Client: How can a binder suit a surface that mixes aromatic and aliphatic side chains with charges of both signs? The target is a Desulfurobacterium enzyme, [ribosomal protein bS18]-alanine N-acetyltransferase.

Target sequence: MRSLLVREFREEDLSSILKIEEESFSDPWSEGSFLKEAELPFSRFLVAEEGGKVVGYLIAWVIGKTCDINKIAVLPSFRRRGVGKELLKKLLEVLKEEGVEEVFLEVRESNVPAIKLYESLGFRRIGLREGYYGNENALVFLKTF

Starting 78-residue minibinder: KLLKLFSEDDEEYIIELLEYFMRQVRQGEDIDEVKKIVFELAEKIDNSELRKKFKKIMEYIVEFYRDKRNHNHLEDIV

Consultant: It has to cover oily groups without leaving buried polar ones unpaired. All the structures and binding effects here come from computation, not measurement.

Client: Is the mutant with binder replacements L2W and L5K worse at binding than the starting design?

Consultant: No, they're predicted to be comparable, so we keep the start. Binder position 2 trades target Phe42 for neighbouring Pro41, while position 5 has no lasting contact either way.

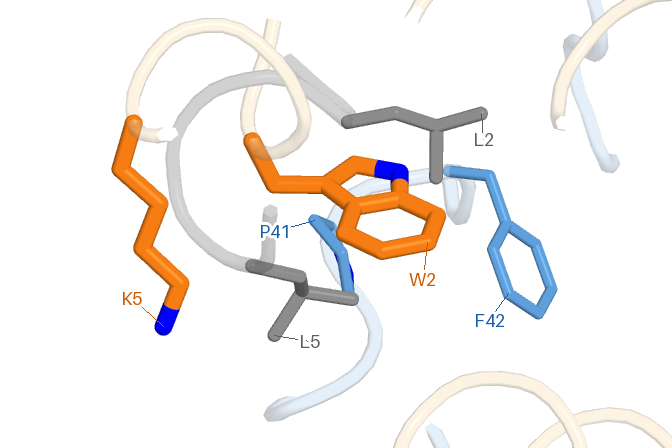
L2W and L5K near target Pro41 and Phe42, with old side chains gray, new ones orange and target residues blue. Throughout, dashed lines are the polar contacts of just the one model drawn; the text goes by what most predictions agree on, which may be fewer bonds.

Client: Are R26K and Y60R likely to strengthen binding?

Consultant: No, they probably weaken it. Like arginine, binder Lys26 pairs with target Asp68, lies against Phe104 and makes a backbone hydrogen bond to Arg129. Binder Arg60, however, loses the tyrosine's packing against target Lys36, Leu40 and Trp61. That suggests a positive charge fits poorly there, though either replacement could contribute.

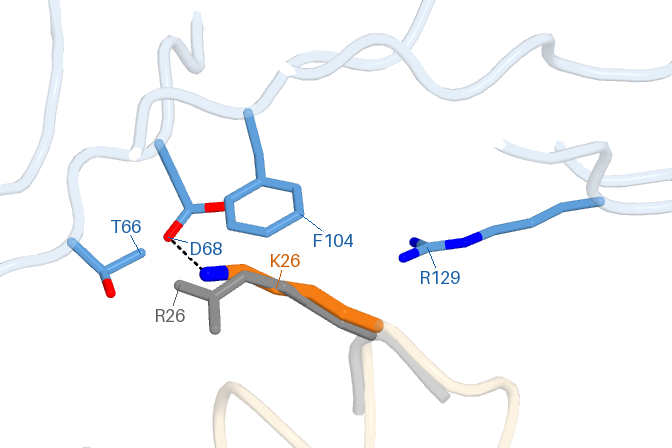
R26K with target Thr66, Asp68, Phe104 and Arg129.

Client: Do E19A and R69Q weaken binding?

Consultant: No, predicted binding looks unaffected. Binder Ala19 only grazes target Ile63, where glutamate covered Ile63 and Gly64. Binder Gln69 keeps target Tyr132 but lets go of Tyr133. The lost contacts seem dispensable.

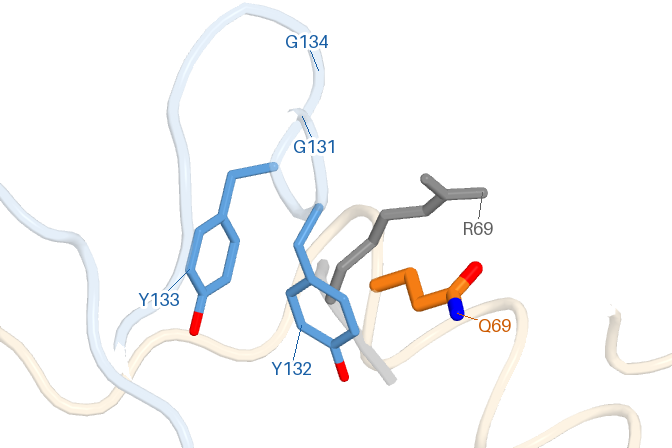
R69Q beside target Tyr132 and Tyr133.

Client: Could R26E and Y60Q give a tighter hold?

Consultant: No, the modelled hold is far looser. Binder Glu26 pairs with target Arg129, but puts a negative charge near Asp68, its former salt-bridge partner, and Glu106. Repulsion is a plausible cause, although binder Gln60 also keeps only target Leu40 of the tyrosine's contacts.

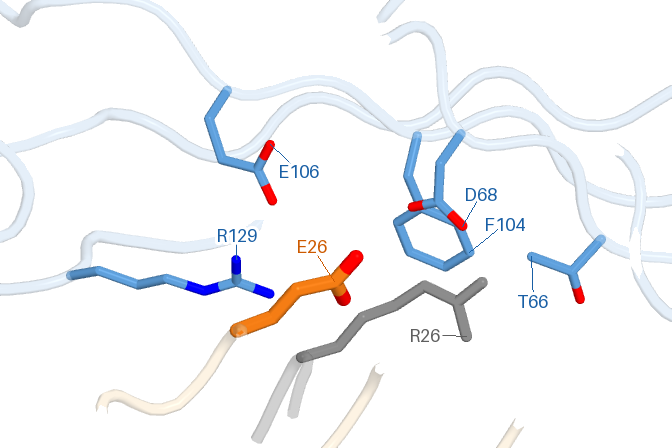
R26E among target Asp68, Phe104, Glu106 and Arg129.

Client: Is the E75N, D76N mutant worse at binding than the best design so far?

Consultant: No, they're computed to be comparable. In the binder's tail, position 75 goes from little contact to hydrogen bonds with target Ser24 and the Ile72 backbone, while position 76 loses its salt bridge to target Arg79. Gain and loss may cancel.

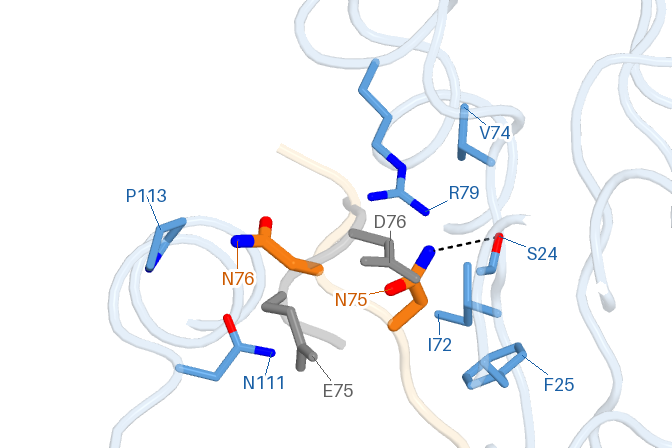
E75N and D76N near target Ser24, Ile72 and Arg79, with the old binder overlaid on the new pose.

Client: Are K1Q and H73S likely to strengthen binding?

Consultant: No, they're probably neutral. Binder Gln1 settles against target Pro41, which lysine only brushed, and the small Ser73 gives up histidine's contact with target Phe25.

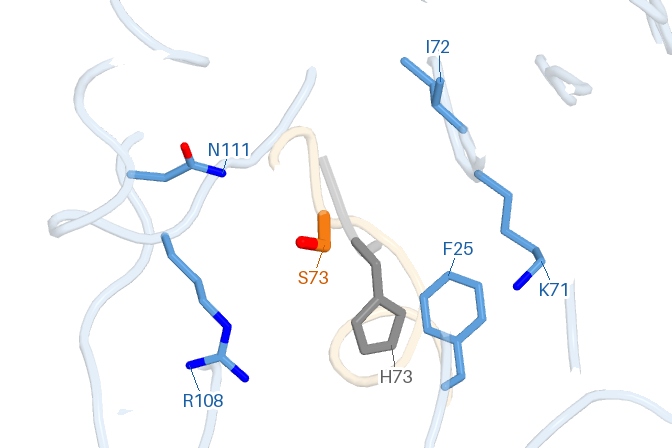
H73S near target Phe25 and Ile72.

Client: Do Y60H and D76P weaken binding?

Consultant: No, binding looks unaffected in the prediction. Binder His60 keeps target Lys36 but loses Leu40 and Trp61, and binder Pro76 cannot form the salt bridge to target Arg79. So tyrosine's full footprint seems optional, at least when another ring replaces it.

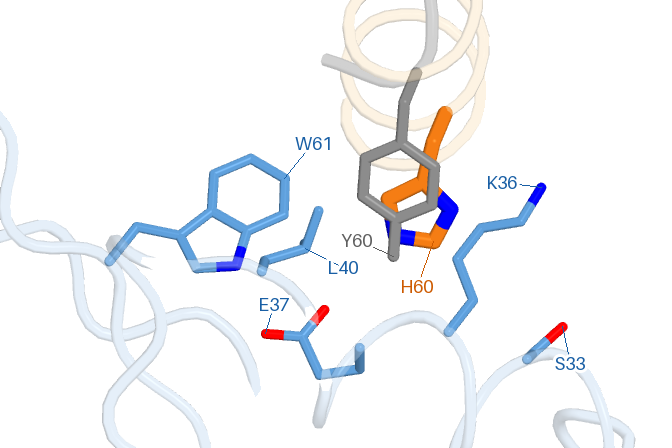
Y60H near target Lys36, Leu40 and Trp61.

Client: Could I61S and D76N tighten the hold?

Consultant: No, a looser hold is expected. Binder Ile61 packs against target Phe42 and Trp61, whereas the small, polar serine reaches only Trp61. Binder Asn76 swaps its salt bridge for hydrogen bonds to target Ser24 and Val74. Since D76N was tolerated in another pair, I suspect the lost hydrophobic packing.

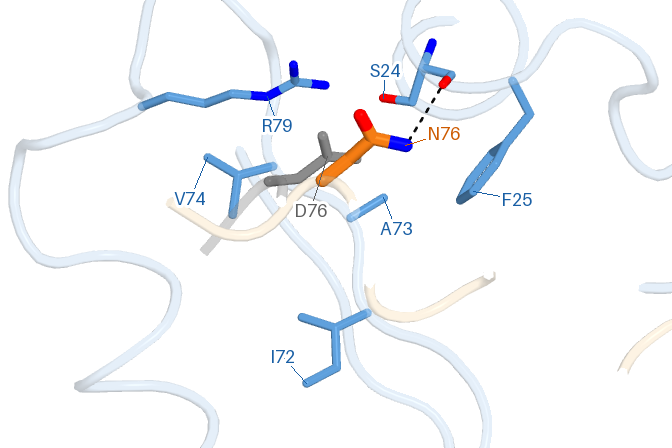
D76N with target Ser24, Val74 and Arg79.

Client: Is the I61Y, R69Q mutant worse at binding than the best design so far?

Consultant: Yes, it's predicted to be worse. Binder Tyr61 keeps target Phe42 and Trp61 and adds Ile63, but nearby binder Tyr65 loses target Trp61 and its hydrogen bond to Asp68. Binder Gln69 again keeps just target Tyr132, which was tolerated before. The larger ring at 61 may crowd its neighbour.

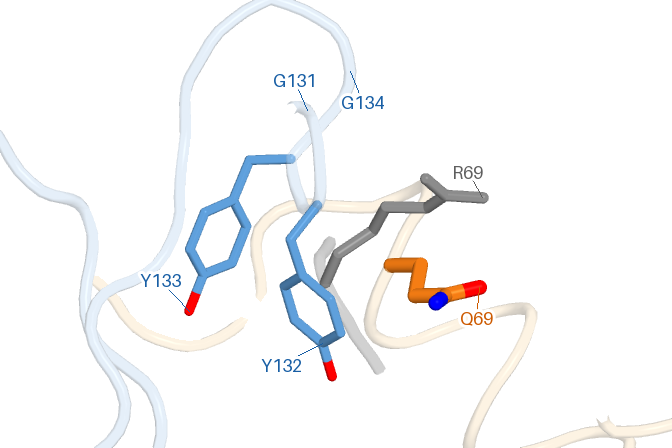
R69Q next to target Tyr132 and Tyr133.

Client: Are I57T and V78N likely to strengthen binding?

Consultant: Yes, likely, and both carry forward. Binder Thr57 still touches target Phe42. Binder Asn78 leaves target Pro113 and Ala114 but keeps its backbone bond to Arg80. Binder Asp76 switches its salt bridge from target Arg79 to Arg80, and binder Ile77 gains a backbone bond to target Gly84. A better-seated tail could explain it, but neither replacement is isolated.

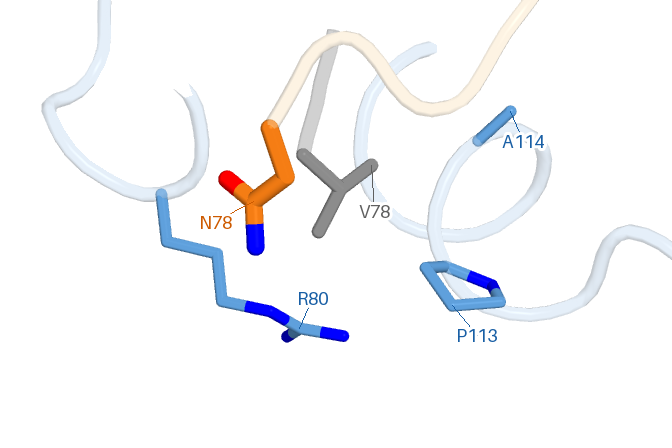
V78N with target Arg80, Pro113 and Ala114.

Client: Do Q27Y and R69Y weaken binding?

Consultant: Yes, the prediction says they do. Binder position 27, previously out of steady contact, only skims target Ile126, and binder Tyr69 abandons target Tyr132 for Trp29. Leaving Tyr132 may matter, but the contacts don't settle it.

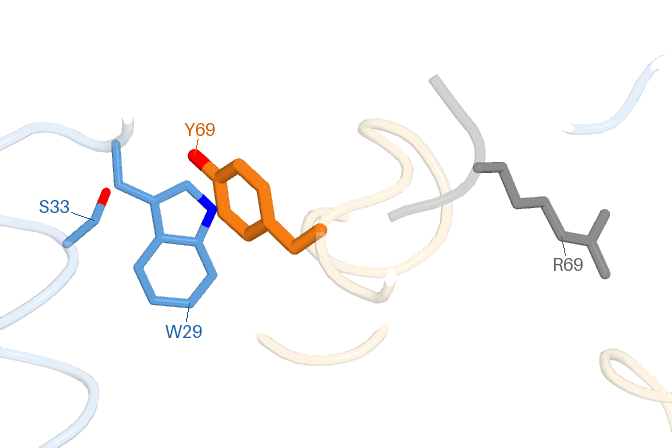
R69Y near target Trp29 and Ser33, with the old binder overlaid on the new pose.

Client: Could I15W and R69Q give a tighter hold?

Consultant: Yes, the modelled hold is tighter, and both are kept. Binder Ile15 hardly reached target Ile63 and Gly64, whereas tryptophan's broad ring spreads over Pro41, Phe42 and Ile63. Binder Gln69 stays on target Tyr132, as arginine did. Covering that oily patch is the likelier source of the gain.

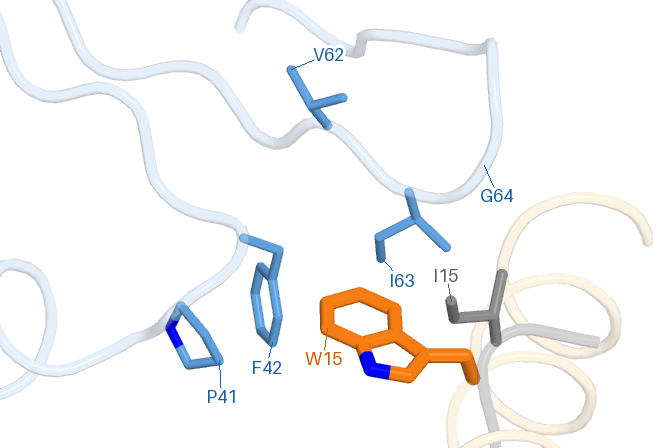
I15W against target Pro41, Phe42 and Ile63.

Client: Is the Y65F, E75S mutant worse at binding than the best design so far?

Consultant: No, they're predicted to be comparable. Binder Phe65 rests on target Trp61 as tyrosine did, so the hydroxyl seems unnecessary. Binder Ser75, replacing a largely unengaged glutamate, bonds to the backbone of target Ile72 and Val74 without evident benefit.

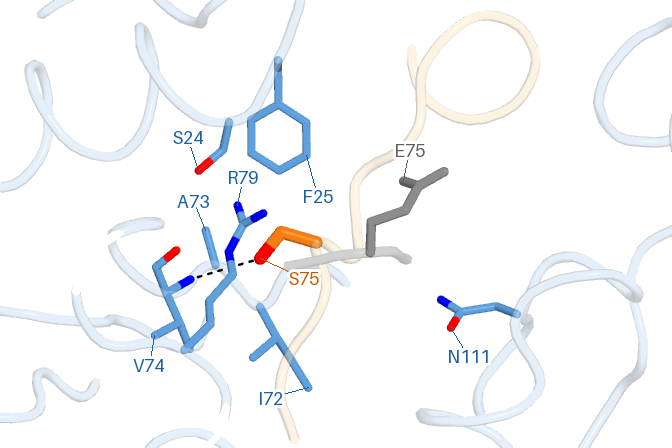
E75S near target Phe25, Ile72 and Val74.

Client: Are R26D and Q69A likely to strengthen binding?

Consultant: No, they probably weaken it greatly. Binder Asp26 loses arginine's contacts with target Phe104 and Arg129, and faces Asp68 with a like charge instead of a salt bridge. Binder Ala69 still touches target Tyr132 and adds Tyr133. Both mutants with an acid at 26 fare very poorly, which points to charge repulsion.

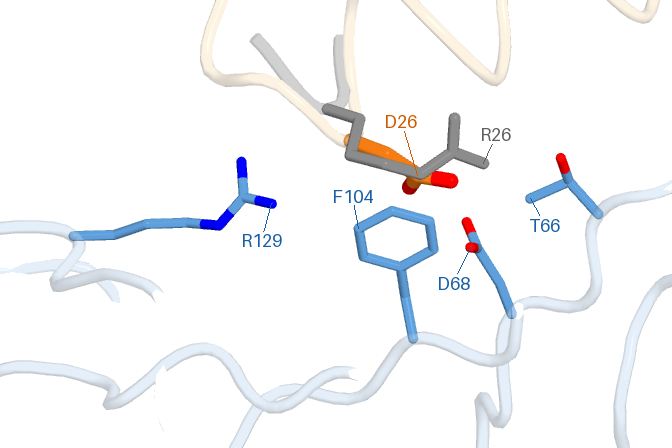
R26D with target Asp68, Phe104 and Arg129.

Client: Do T57V and L74E weaken binding?

Consultant: No, computed binding looks unaffected. Binder Val57 keeps target Phe42 and adds Leu40, while binder Glu74 loses a backbone hydrogen bond to target Asn111 and makes only glancing contacts. Both positions appear tolerant.

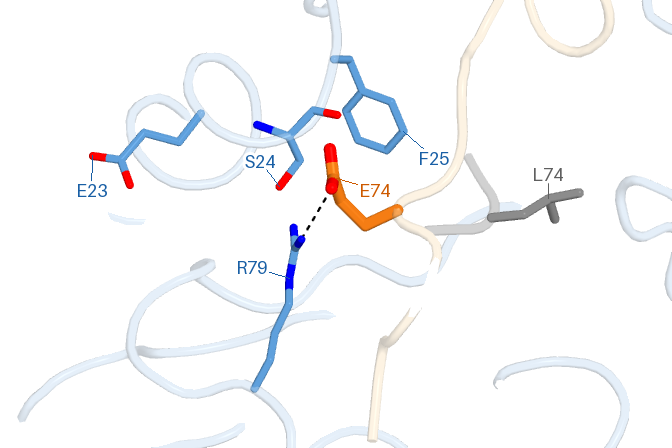
L74E near target Ser24 and Phe25, with the old binder overlaid on the new pose.

Client: Could Q69R and H71G tighten the hold?

Consultant: No, the predicted hold stays similar. Binder position 69 remains on target Tyr132. Binder Gly71 loses histidine's hydrogen bond to target Trp29, and binder Asn72 leaves target Arg108, apparently at little cost.

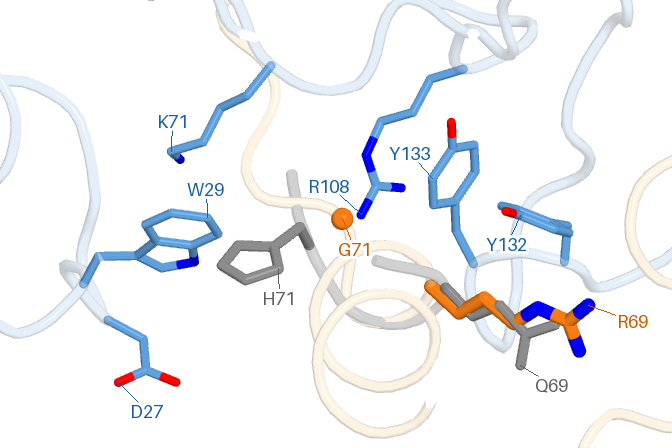
Q69R and H71G near target Trp29, Arg108 and Tyr132.

Client: Is the F64V, N70R mutant worse at binding than the best design so far?

Consultant: No, it's predicted to be better, and both carry forward. Binder Val64 keeps target Trp29 and Trp61 with less bulk than phenylalanine. Binder position 70, previously unengaged, just brushes target Asp27. Meanwhile binder Tyr60 gains target Ser33 and Glu37, hydrogen bonding to the Ser33 backbone. Perhaps valine lets the helix settle, though arginine may also help.

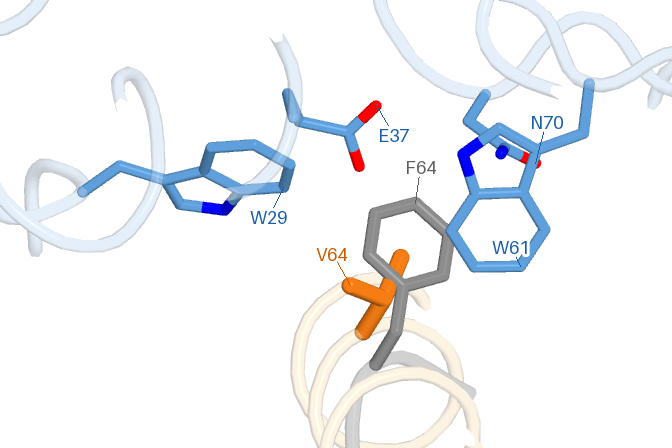
F64V with target Trp29, Trp61 and Asn70.

Client: Are Y65Q and H71G likely to strengthen binding?

Consultant: Yes, likely, so both stay. Binder Gln65 exchanges ring packing on target Trp61 for a hydrogen bond to target Asn70, a natural amide partner. Binder position 71 makes little contact before or after, but its neighbour Asn72 gains target Phe25 and a bond to the Asp27 backbone. Glycine's flexibility may allow that, although H71G brought no gain in its earlier pairing.

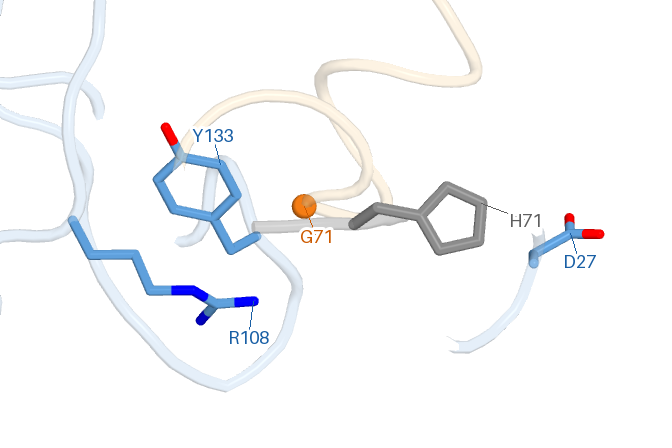
H71G near target Asp27, Arg108 and Tyr133.

Client: Do Y60H and L74I weaken binding?

Consultant: No, predicted binding looks unaffected. Binder His60 retains the hydrogen bond to target Glu37 and packing on Ser33 and Lys36, while losing Leu40 and the Ser33 backbone bond. Binder Ile74 keeps target Ile72 but drops Lys71. Neither replacement is kept.

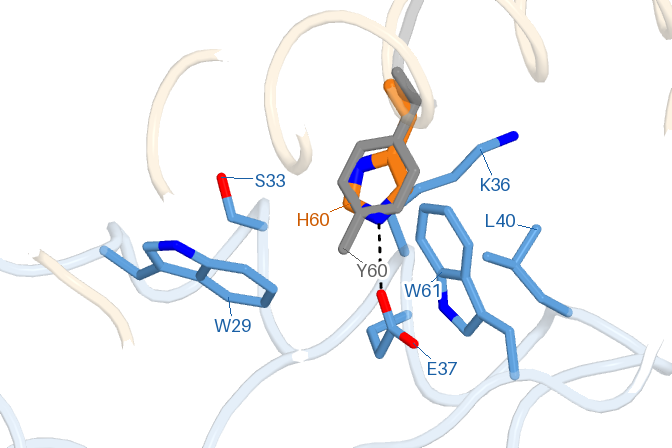
Y60H with target Ser33, Lys36, Glu37 and Leu40.

Client: Which design is best overall?

Consultant: The one carrying I15W, I57T, F64V, Y65Q, R69Q, N70R, H71G and V78N. It is predicted to bind far better than the start, with a confidently modelled interface.

Final sequence: KLLKLFSEDDEEYIWELLEYFMRQVRQGEDIDEVKKIVFELAEKIDNSELRKKFKKTMEYIVEVQRDKQRGNHLEDIN

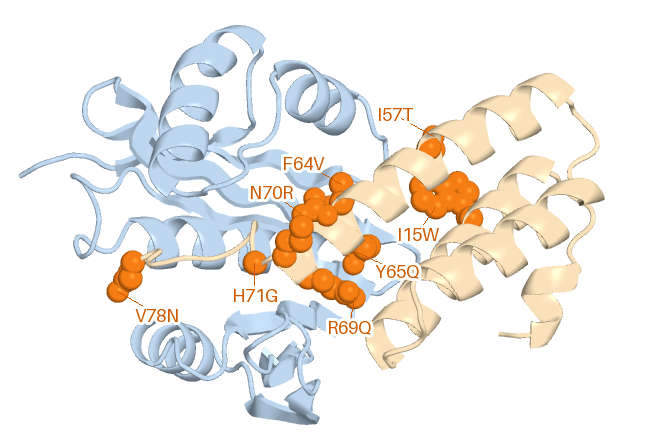
The final complex, with the target pale blue, the binder pale orange and side chains that differ from the start as orange spheres.

Client: So what does this target want from a binder?

Consultant: With the caution that every replacement came paired, the predictions favor hydrophobic cover for target Pro41, Phe42, Trp61 and Ile63: a large aromatic at binder position 15 and isoleucine at 61, supported by Leu18 and Met22. They also favor a positive side chain at binder position 26, preferably arginine, facing target Asp68.

Along the binder's last helix, they favor tyrosine or histidine at 60, a compact valine at 64 against target Trp29 and Trp61, and glutamine at 65 for target Asn70. The tail accepts varied side chains, with binder Ile77 against target Ile72, Leu117 and Tyr118, and backbone bonds to the target's Arg80 to Gly84 stretch.

Above all, the predictions argue against an acid at binder position 26. They also discourage serine or tyrosine at 61 and, less clearly, arginine or glutamine at 60 and added tyrosines at 27 and 69.